The target is a T9SS type A sorting domain-containing protein from Bacteroides cellulosilyticus.

Target sequence: MYRSIDINKEGNIKIKYELKQNNDISLLLYDLEGRQLFAKSAVSQLSGHYHETIQIEKQSRGKYLLIIIVGDKKYVEKIVKF

Starting antibody Fv, with the heavy and light chains each numbered sequentially: VH: EVQLLESGGGLVQPGGSLRLSCAASGFTNDVFASTWVRQAPGKGLEWVSSISGNGGRTYYADSVKGRFTISRDNSKNTLYLQMNSLRAEDTAVYYCAKELVRGPEPALRILWGRGTLVTVSS VL: DIQMTQSPSSLSASVGDRVTITCRASQSVDNTFNWYQQKPGKAPKLLIYAIDNLLSGVPSRFSGSGSGTDFTLTISSLQPEDFATYYCQQDDPKSWTFGQGTKLEIK

In silico complex, binder last:
């Protein structure tokens, strides 16, 4: 699945992705302790290009885990906030 | 403390049935799929079946389609595998596997049970 | 279905050796790709998730790499406890697929 994940100067995670067919999307973000900071769960979406933003400006520096679920297939992305 | 415990294995004749259970403790997981994997003696790992976190989608290996049924009971935090029309080639240790995210340094973990032996023999 | 082909099927090596195990997927698996270690009589143990993410508690001599269809597990300096069978895996729940395994034996 095409996707691009960046963190901007304001501490926001910018997620771009393409769906080549209609599917359910979940976006899940976890901190160092494994706490779920954000959840968008099983939202039906048409094929197309999408932009999502997760705000973490008030969160600590360190590693985060972003999990993107397309249907039942998951994609795991590590994010570092400096 | 987190763990998975399989039960329900045993010796059964060809054509028989067994129901496997996998009880989870110390965590819940309604987001990620849960999975059965088997391993025949001296052989590699073989995926058997998966069920979505909410139970709405089920998937089966071709070798078990129409004979095995995966299900879950969220009130008991338990995963099941109903195995019907068993064959000698179904003889294996059956593992359940469940995904979760845990710290430190958040990681996707796949927790495995110790397995339960199913022997299909005359 | 995706097929996962490991190479080699078995390997003899000495303590201190650098060991490389490869896995080829029949089609792209993106980063939904894992490595496991299994010792006799035990459940598989996840070593590396999402291609190259080493789990905490796994020794730093283990590493993963690759992209698309070609993936590699490397042990930089083999230790006695590393003799085991290793599996690659793609983890799409529609069809979790394992490689056939690589048995790593002491020479």
């Amino acid at each position: 699945m095409y996707r691009s994940i960046d963190i901007n100067k304001e501490g926001n995670i910018k997620i771009k992705y393409e769906l080549k067919q209609n599917n359910d999307i979940s976006l899940l973000l976890y901190d160092l302790e494994g706490r779920q900071l954000f959840a968008k769960s099983a939202v039906s979406q048409l094929s197309g290009h999408y932009h999502e933003t997760i705000q973490i400006e008030k969160q600590s520096r360190g590693k985060y885990l972003l999990i993107i679920i397309v249907g039942d297939k998951k994609y795991v992305e590590k994010i570092v906030k400096f | 403390e987190v763990q998975l415990l399989e039960s329900g294995g045993g010796l059964v004749q060809p054509g028989g049935s067994l129901r496997l259970s996998c009880a989870a403790s110390g965590f819940t997981n309604d987001v990620f799929a849960s999975t059965w994997v088997r391993q025949a003696p001296g052989k590699g790992l073989e995926w058997v079946s998966s069920i979505s976190g909410n139970g709405g989608r089920t998937y089966y290996a071709d070798s078990v389609k129409g004979r095995f049924t995966i299900s879950r009971d969220n009130s008991k935090n338990t995963l099941y595998l109903q195995m019907n029309s068993l064959r000698a080639e179904d003889t294996a240790v059956y593992y359940c596997a469940k995904e979760l995210v845990r710290g430190p340094e958040p990681a996707l973990r796949i927790l495995w049970g110790r397995g339960t032996l199913v022997t299909v023999s005359s | 279905d995706i097929q996962m082909t490991q190479s080699p099927s078995s390997l003899s090596a000495s303590v201190g050796d650098r060991v490389t195990i490869t896995c080829r997927a029949s089609q792209s698996v993106d980063n939904t790709f894992n490595w496991y270690q299994q010792k006799p009589g035990k459940a598989p143990k996840l070593l590396i998730y999402a291609i190259d993410n080493l789990l905490s508690g796994v020794p730093s001599r283990f590493s993963g790499s690759g992209s698309g269809t070609d993936f590699t597990l490397t042990i930089s300096s083999l230790q006695p406890e590393d003799f085991a069978t290793y599996y690659c895996q793609q983890d799409d729940p529609k069809s979790w697929t394992f490689g056939q395994g690589t048995k790593l034996e002491i020479k």

All structures here are predicted, and every binding outcome is computed from those models rather than measured.

With heavy E105->M and light K94->R, the binder is expected to bind more tightly. Heavy E105 forms a salt bridge with target K63. Methionine gives that up, but rests against K63 and makes a backbone-to-backbone hydrogen bond with target L32, while neighbouring heavy P106 loses touch with target K63 and Y64. Light R94 only grazes target K73, where the lysine had no stable contact. The salt bridge seems dispensable, though neither mutation can be credited alone. This design becomes the baseline.

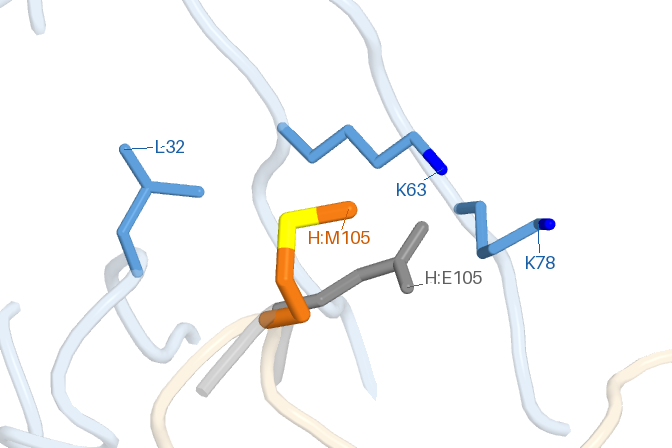
Heavy E105->M near target L32, K63 and K78, with the old side chain in gray, the new one in orange and target residues in blue. These views use one predicted model apiece and draw its polar contacts as dashes; the text goes by what most predictions agree on, which may be fewer bonds.

The predicted outcome of heavy F32->L with light T32->D is a large loss of binding. In the baseline, heavy F32 lies against target L28, I67, I69 and K74, a mostly hydrophobic patch, and light T32 skims target K73, K74 and Y75. The variant cannot be placed reliably on the target, so its contacts are unknown. Leucine may cover the patch less well than a flat ring, or aspartate may be costly to bury. Both are dropped.

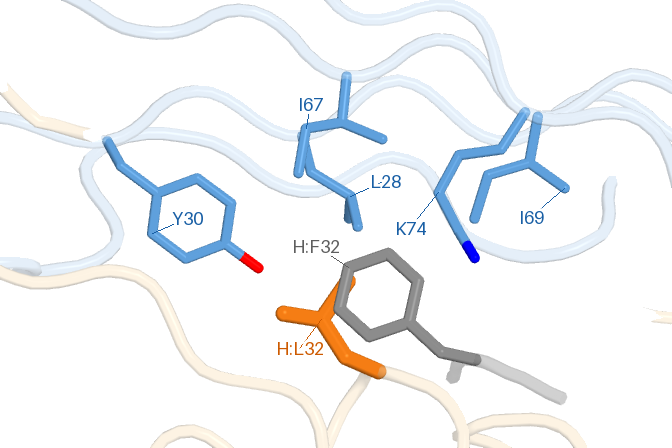
Heavy F32->L beside target L28, Y30, I67, I69 and K74.

Heavy P106->L with heavy L108->K is likely, relative to the baseline, to be very detrimental to binding. These CDR-H3 residues both touch the target: P106 at D31, L32 and L65, and L108 at K74. No dependable complex emerges for the variant. Removing proline may loosen the loop, and the new lysine would put a positive charge next to target K74. The baseline stands.

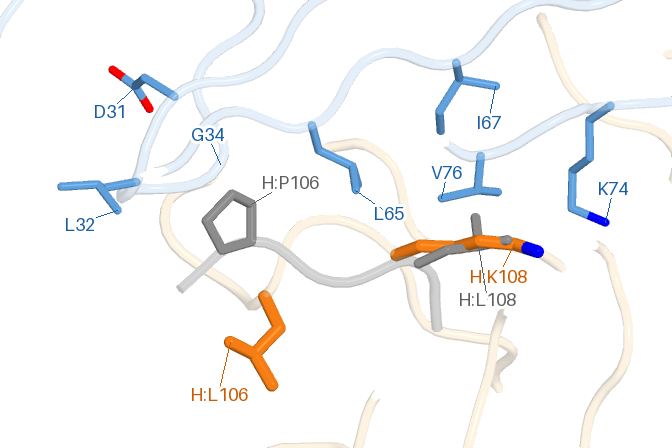
Heavy P106->L and L108->K laid onto the earlier design's pose, among target D31, L32, G34, L65, I67, K74 and V76.

Next to the baseline, the variant with heavy P106->L alone is predicted to bind far worse. Leucine keeps the contacts with target D31, L32 and L65 and even adds Y30, while light D92 loses its contact with target K73. That hardly explains so large a drop. Proline's ring restricts the backbone, so its value may lie in shaping the loop. Proline stays.

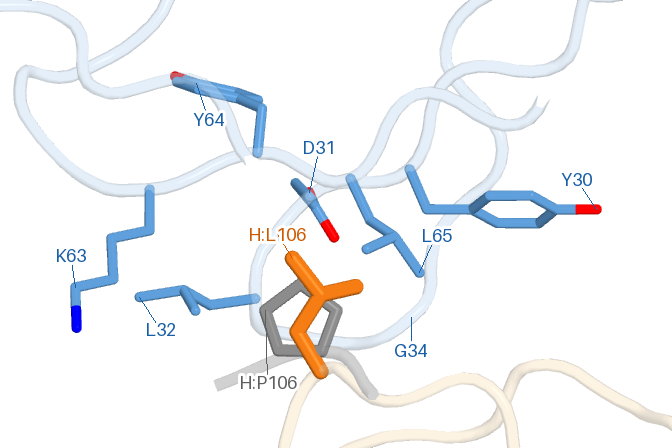
Heavy P106->L near target Y30, D31, L32, G34, K63, Y64 and L65.

Versus the baseline, heavy L108->K with light D92->F is modelled as binding much worse. The original residues sit against adjacent target lysines, heavy L108 on K74 and light D92 on K73, and the variant's binding mode is uncertain. Together the mutations add a positive charge and remove a negative one, which plausibly suits this basic stretch poorly. Neither is kept.

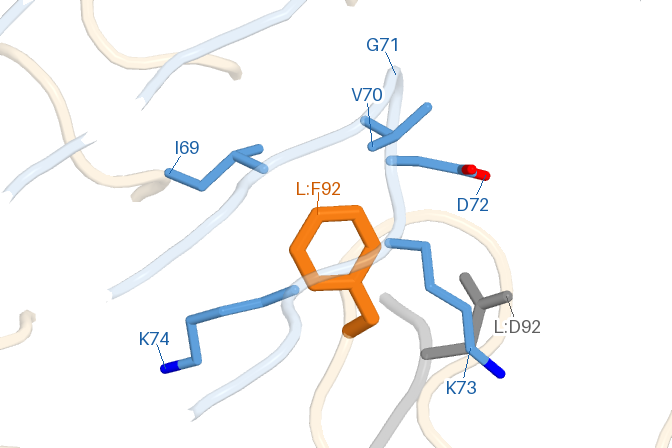
Light D92->F near target I69, V70, G71, D72, K73 and K74.

Applied to this binder, light D92->W with light P93->I is predicted to be roughly neutral. Tryptophan keeps the contact with target K73, lies against and hydrogen bonds to Y75, and pairs its backbone with that of K74. Isoleucine touches target K73 where proline touched D72. Light T32 also gains a hydrogen bond to the target K74 backbone, but heavy R57 and Y59 lose their salt bridge and hydrogen bond to target D72. Gains and losses appear to cancel, and the baseline is unchanged.

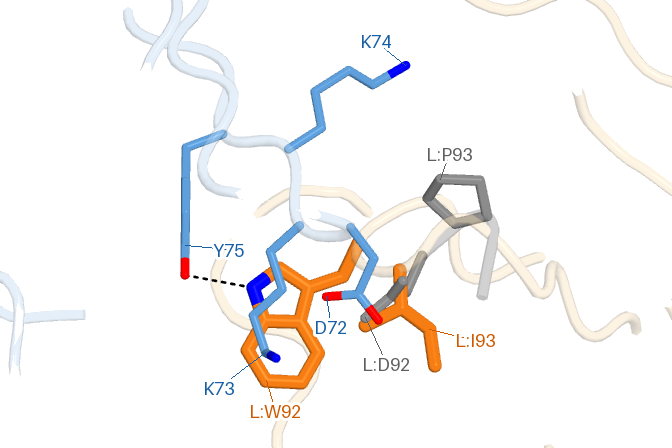
Light D92->W and P93->I beside target D72, K73, K74 and Y75.

With heavy V31->I and heavy G53->R, tighter binding is expected. Both sit at the rim of the interface. Valine brushes target L28 and I69, and the larger isoleucine also reaches Y30. Arginine just reaches target S26, where glycine had no lasting contact. CDR-H3 shifts too: heavy G103 gains a backbone hydrogen bond with target E33 and heavy M105 settles against target L32, while heavy V101 and P106 shed some packing. The source of the gain is unclear, and both mutations enter the baseline.

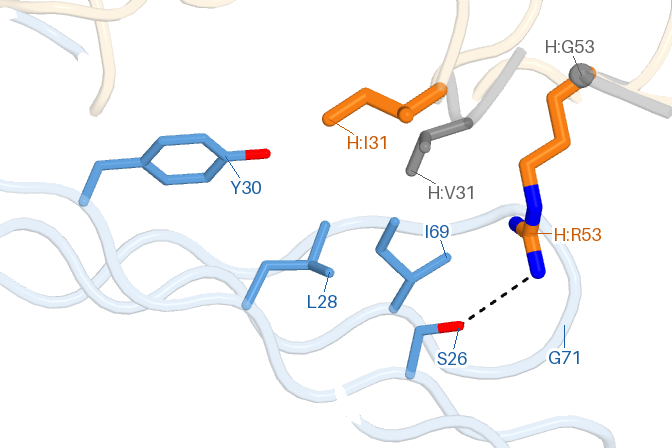
Heavy V31->I and G53->R near target S26, L28, Y30, I69 and G71.

The computed outcome of light A50->V with light D91->N is a steep loss of binding. Light A50 touches target V76, and light D91 forms a salt bridge with target K74. The variant finds no convincing position on the target. Asparagine has aspartate's shape without its charge, so it cannot keep the salt bridge, and valine may crowd V76. Either could be responsible, and both are discarded.

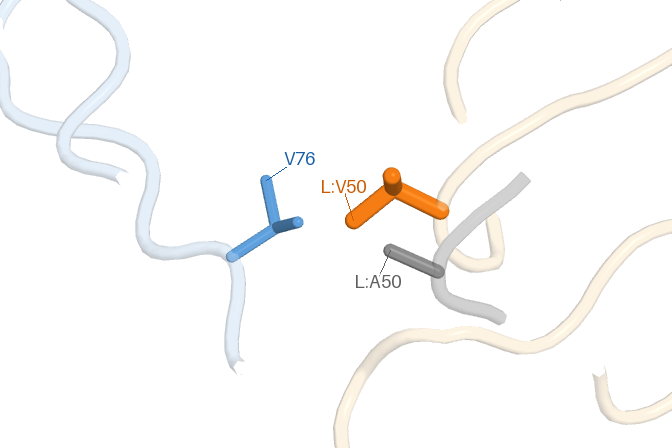
Light A50->V beside target V76.

Light D92->F with light P93->S is likely to be about neutral for binding relative to the baseline. Phenylalanine extends the contact from target K73 to K74 and Y75 and, as with tryptophan, the backbone hydrogen bonds to K74. Serine only skims target D72 and K73, where proline rested on D72, and heavy F32 slides from target I67 toward D72 and K73. Position 92 apparently accepts an aromatic ring, which points to heavy L108->K as the likelier problem in its earlier pairing with D92->F. The baseline is retained.

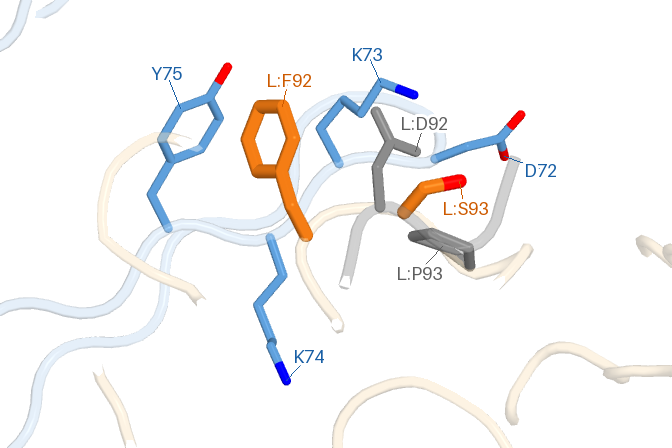
Light D92->F and P93->S near target D72, K73, K74 and Y75.

Next to the baseline, the light I51->A variant is predicted to bind better. Neither side chain at this CDR-L2 position makes a stable contact with the target, so the effect appears indirect. Heavy V101 regains target L65 and heavy P106 regains target D31 and L32, while heavy G103 loses its hydrogen bond and light A50 leaves target V76. A smaller residue may let the loops settle differently, though the contacts do not show how. The mutation is carried forward.

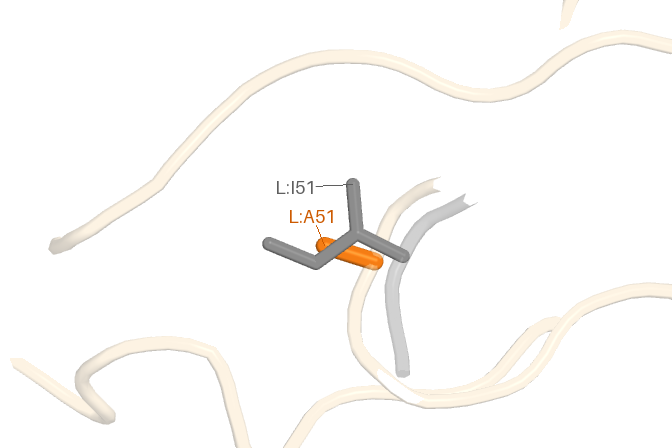
Light I51->A, with no target residue close enough to be drawn.

Versus this baseline, light T32->D with light D92->F is expected to bind far worse. Light T32 now nestles against target K73 and Y75, with light D92 also on K73. The variant yields no trustworthy complex. Since D92->F was tolerated alongside P93->S, and T32->D has featured in another large loss, aspartate is the stronger suspect. Nearby lysines may not repay the cost of burying its charge. Both mutations are set aside.

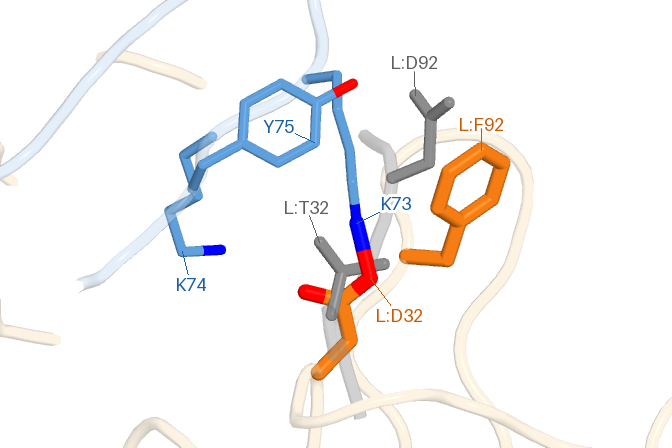
Light T32->D and D92->F beside target K73, K74 and Y75.

Applied to this binder, heavy V101->W is predicted to be strongly detrimental. Valine fits against target Y30 and L65. Tryptophan keeps Y30, adds a backbone hydrogen bond with it, and trades L65 for L28. New contacts appear with target Y30 and V76, but heavy F32 leaves target I67, heavy R57 loses its salt bridge to target D24, and heavy E99 no longer lies against target K74. The bulky ring seems to push the surrounding interface out of register, so valine remains.

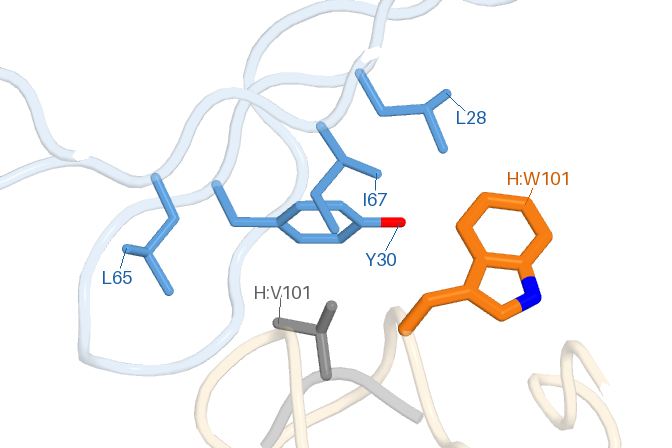
Heavy V101->W near target L28, Y30, L65 and I67.

With heavy F32->Y and light N53->R, the binder is expected to bind much less tightly. Heavy F32 covers target I67, I69 and K74, and light N53 hydrogen bonds to target K78. The modelled arrangement of the variant is too uncertain to read. Tyrosine would bring a hydroxyl into a greasy site, and arginine would face a like charge on K78. Neither is adopted.

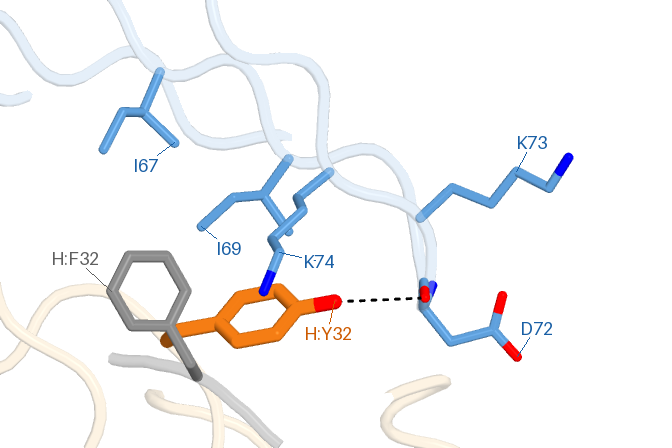
Heavy F32->Y among target I67, I69, D72, K73 and K74.

The predicted outcome of heavy R57->S with light P93->S is a major loss of binding. Heavy R57 forms salt bridges with target D24 and D72, and light P93 rests on D72. Both serines merely graze D72. Light D92 gains a salt bridge with target K73, but heavy F32 loses target K74 and light T32 loses target K73 and Y75. P93->S was tolerated alongside D92->F, so losing arginine's charge and reach is the likelier cause. The baseline holds.

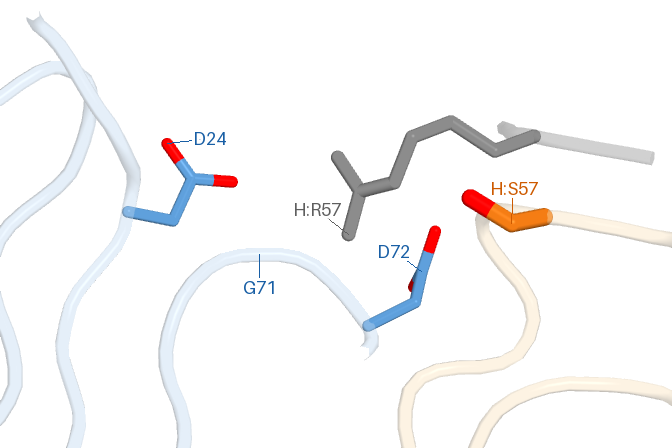
Heavy R57->S near target D24, G71 and D72.

Heavy Y59->T with light P93->A is likely, relative to the baseline, to be highly detrimental to binding. Heavy Y59 lies against target D72 and hydrogen bonds to it, whereas the shorter threonine makes no consistent contact. Alanine keeps only a trace of proline's contact with D72, and light T32 again comes away from target K73 and Y75. Loosening the hold on D72 seems costly when nothing replaces it, unlike in the D92->W design. Both mutations are left out.

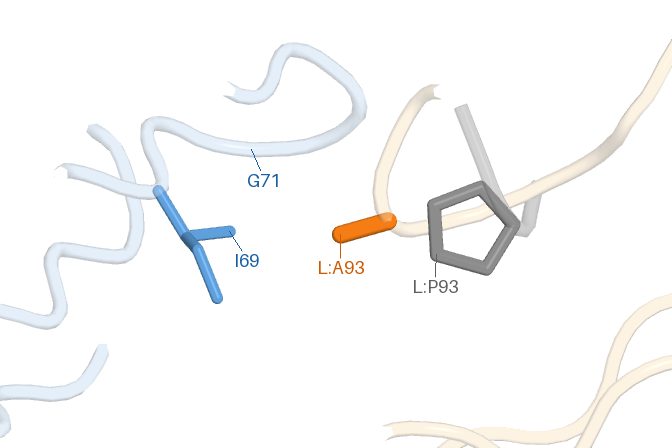
Light P93->A, with the old binder laid onto the new pose and target I69 and G71 drawn.

Next to the baseline, the variant with heavy F32->Y and heavy R53->Q is predicted to bind far worse. Heavy F32 sits on target I67, I69 and K74, while heavy R53 only brushes target S26 and S41. The variant has no reliable bound structure. Given arginine's faint contacts and the earlier loss involving F32->Y, the added hydroxyl is the more plausible cause, although it is never tested alone. Neither mutation is kept.

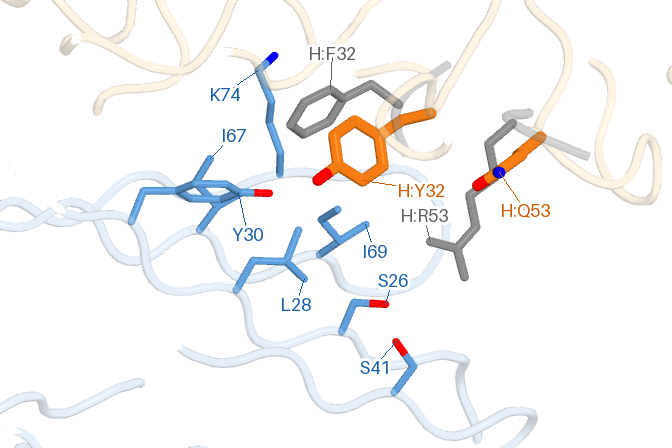
Heavy F32->Y and R53->Q near target S26, L28, Y30, S41, I67, I69 and K74.

The best design overall is the baseline established by light I51->A, which also carries heavy V31->I, G53->R and E105->M and light K94->R. It is predicted to bind far better than the starting antibody, with a confidently modelled interface.

Final sequence: VH: EVQLLESGGGLVQPGGSLRLSCAASGFTNDIFASTWVRQAPGKGLEWVSSISRNGGRTYYADSVKGRFTISRDNSKNTLYLQMNSLRAEDTAVYYCAKELVRGPMPALRILWGRGTLVTVSS VL: DIQMTQSPSSLSASVGDRVTITCRASQSVDNTFNWYQQKPGKAPKLLIYAADNLLSGVPSRFSGSGSGTDFTLTISSLQPEDFATYYCQQDDPRSWTFGQGTKLEIK

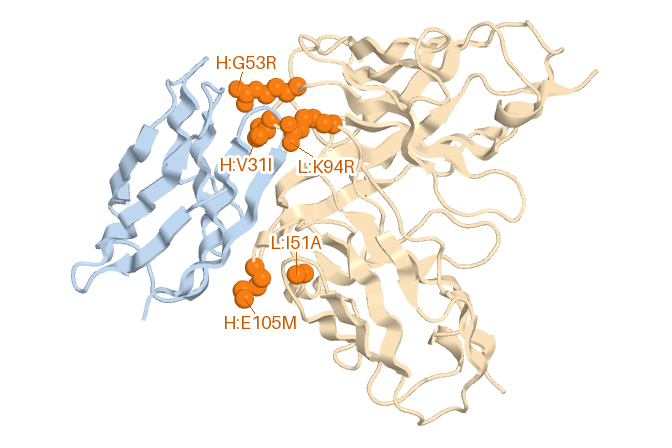
The final complex, with the target in pale blue, the binder in pale orange and the side chains that differ from the start as orange spheres.

The predictions favor a binder that covers this target's hydrophobic strand surface with well-fitted side chains: phenylalanine at heavy 32 over target I67 and I69, a compact valine at heavy 101 against target Y30 and L65, and proline at heavy 106 beside target D31, L32 and L65. Around that core, they favor complementary polar groups. Target K74 is met by acidic heavy E99 and light D91 and by nonpolar heavy L108. Target D24 and D72 pair with heavy R57, and D72 also with the hydroxyl of heavy Y59. Light D30 meets target R3, light N31 the target V76 backbone, and light N53 target K78.

The predicted gains come from the rim and from a residue outside the interface, and light 92 and 93 tolerate some paired changes. The clearest things to avoid are tryptophan at heavy 101 and leucine at heavy 106. On the less certain evidence of paired mutations, the predictions also disfavor replacing heavy F32, shortening heavy R57 or Y59, neutralizing light D91, placing aspartate at light 32, and putting positive charges opposite the target's lysines.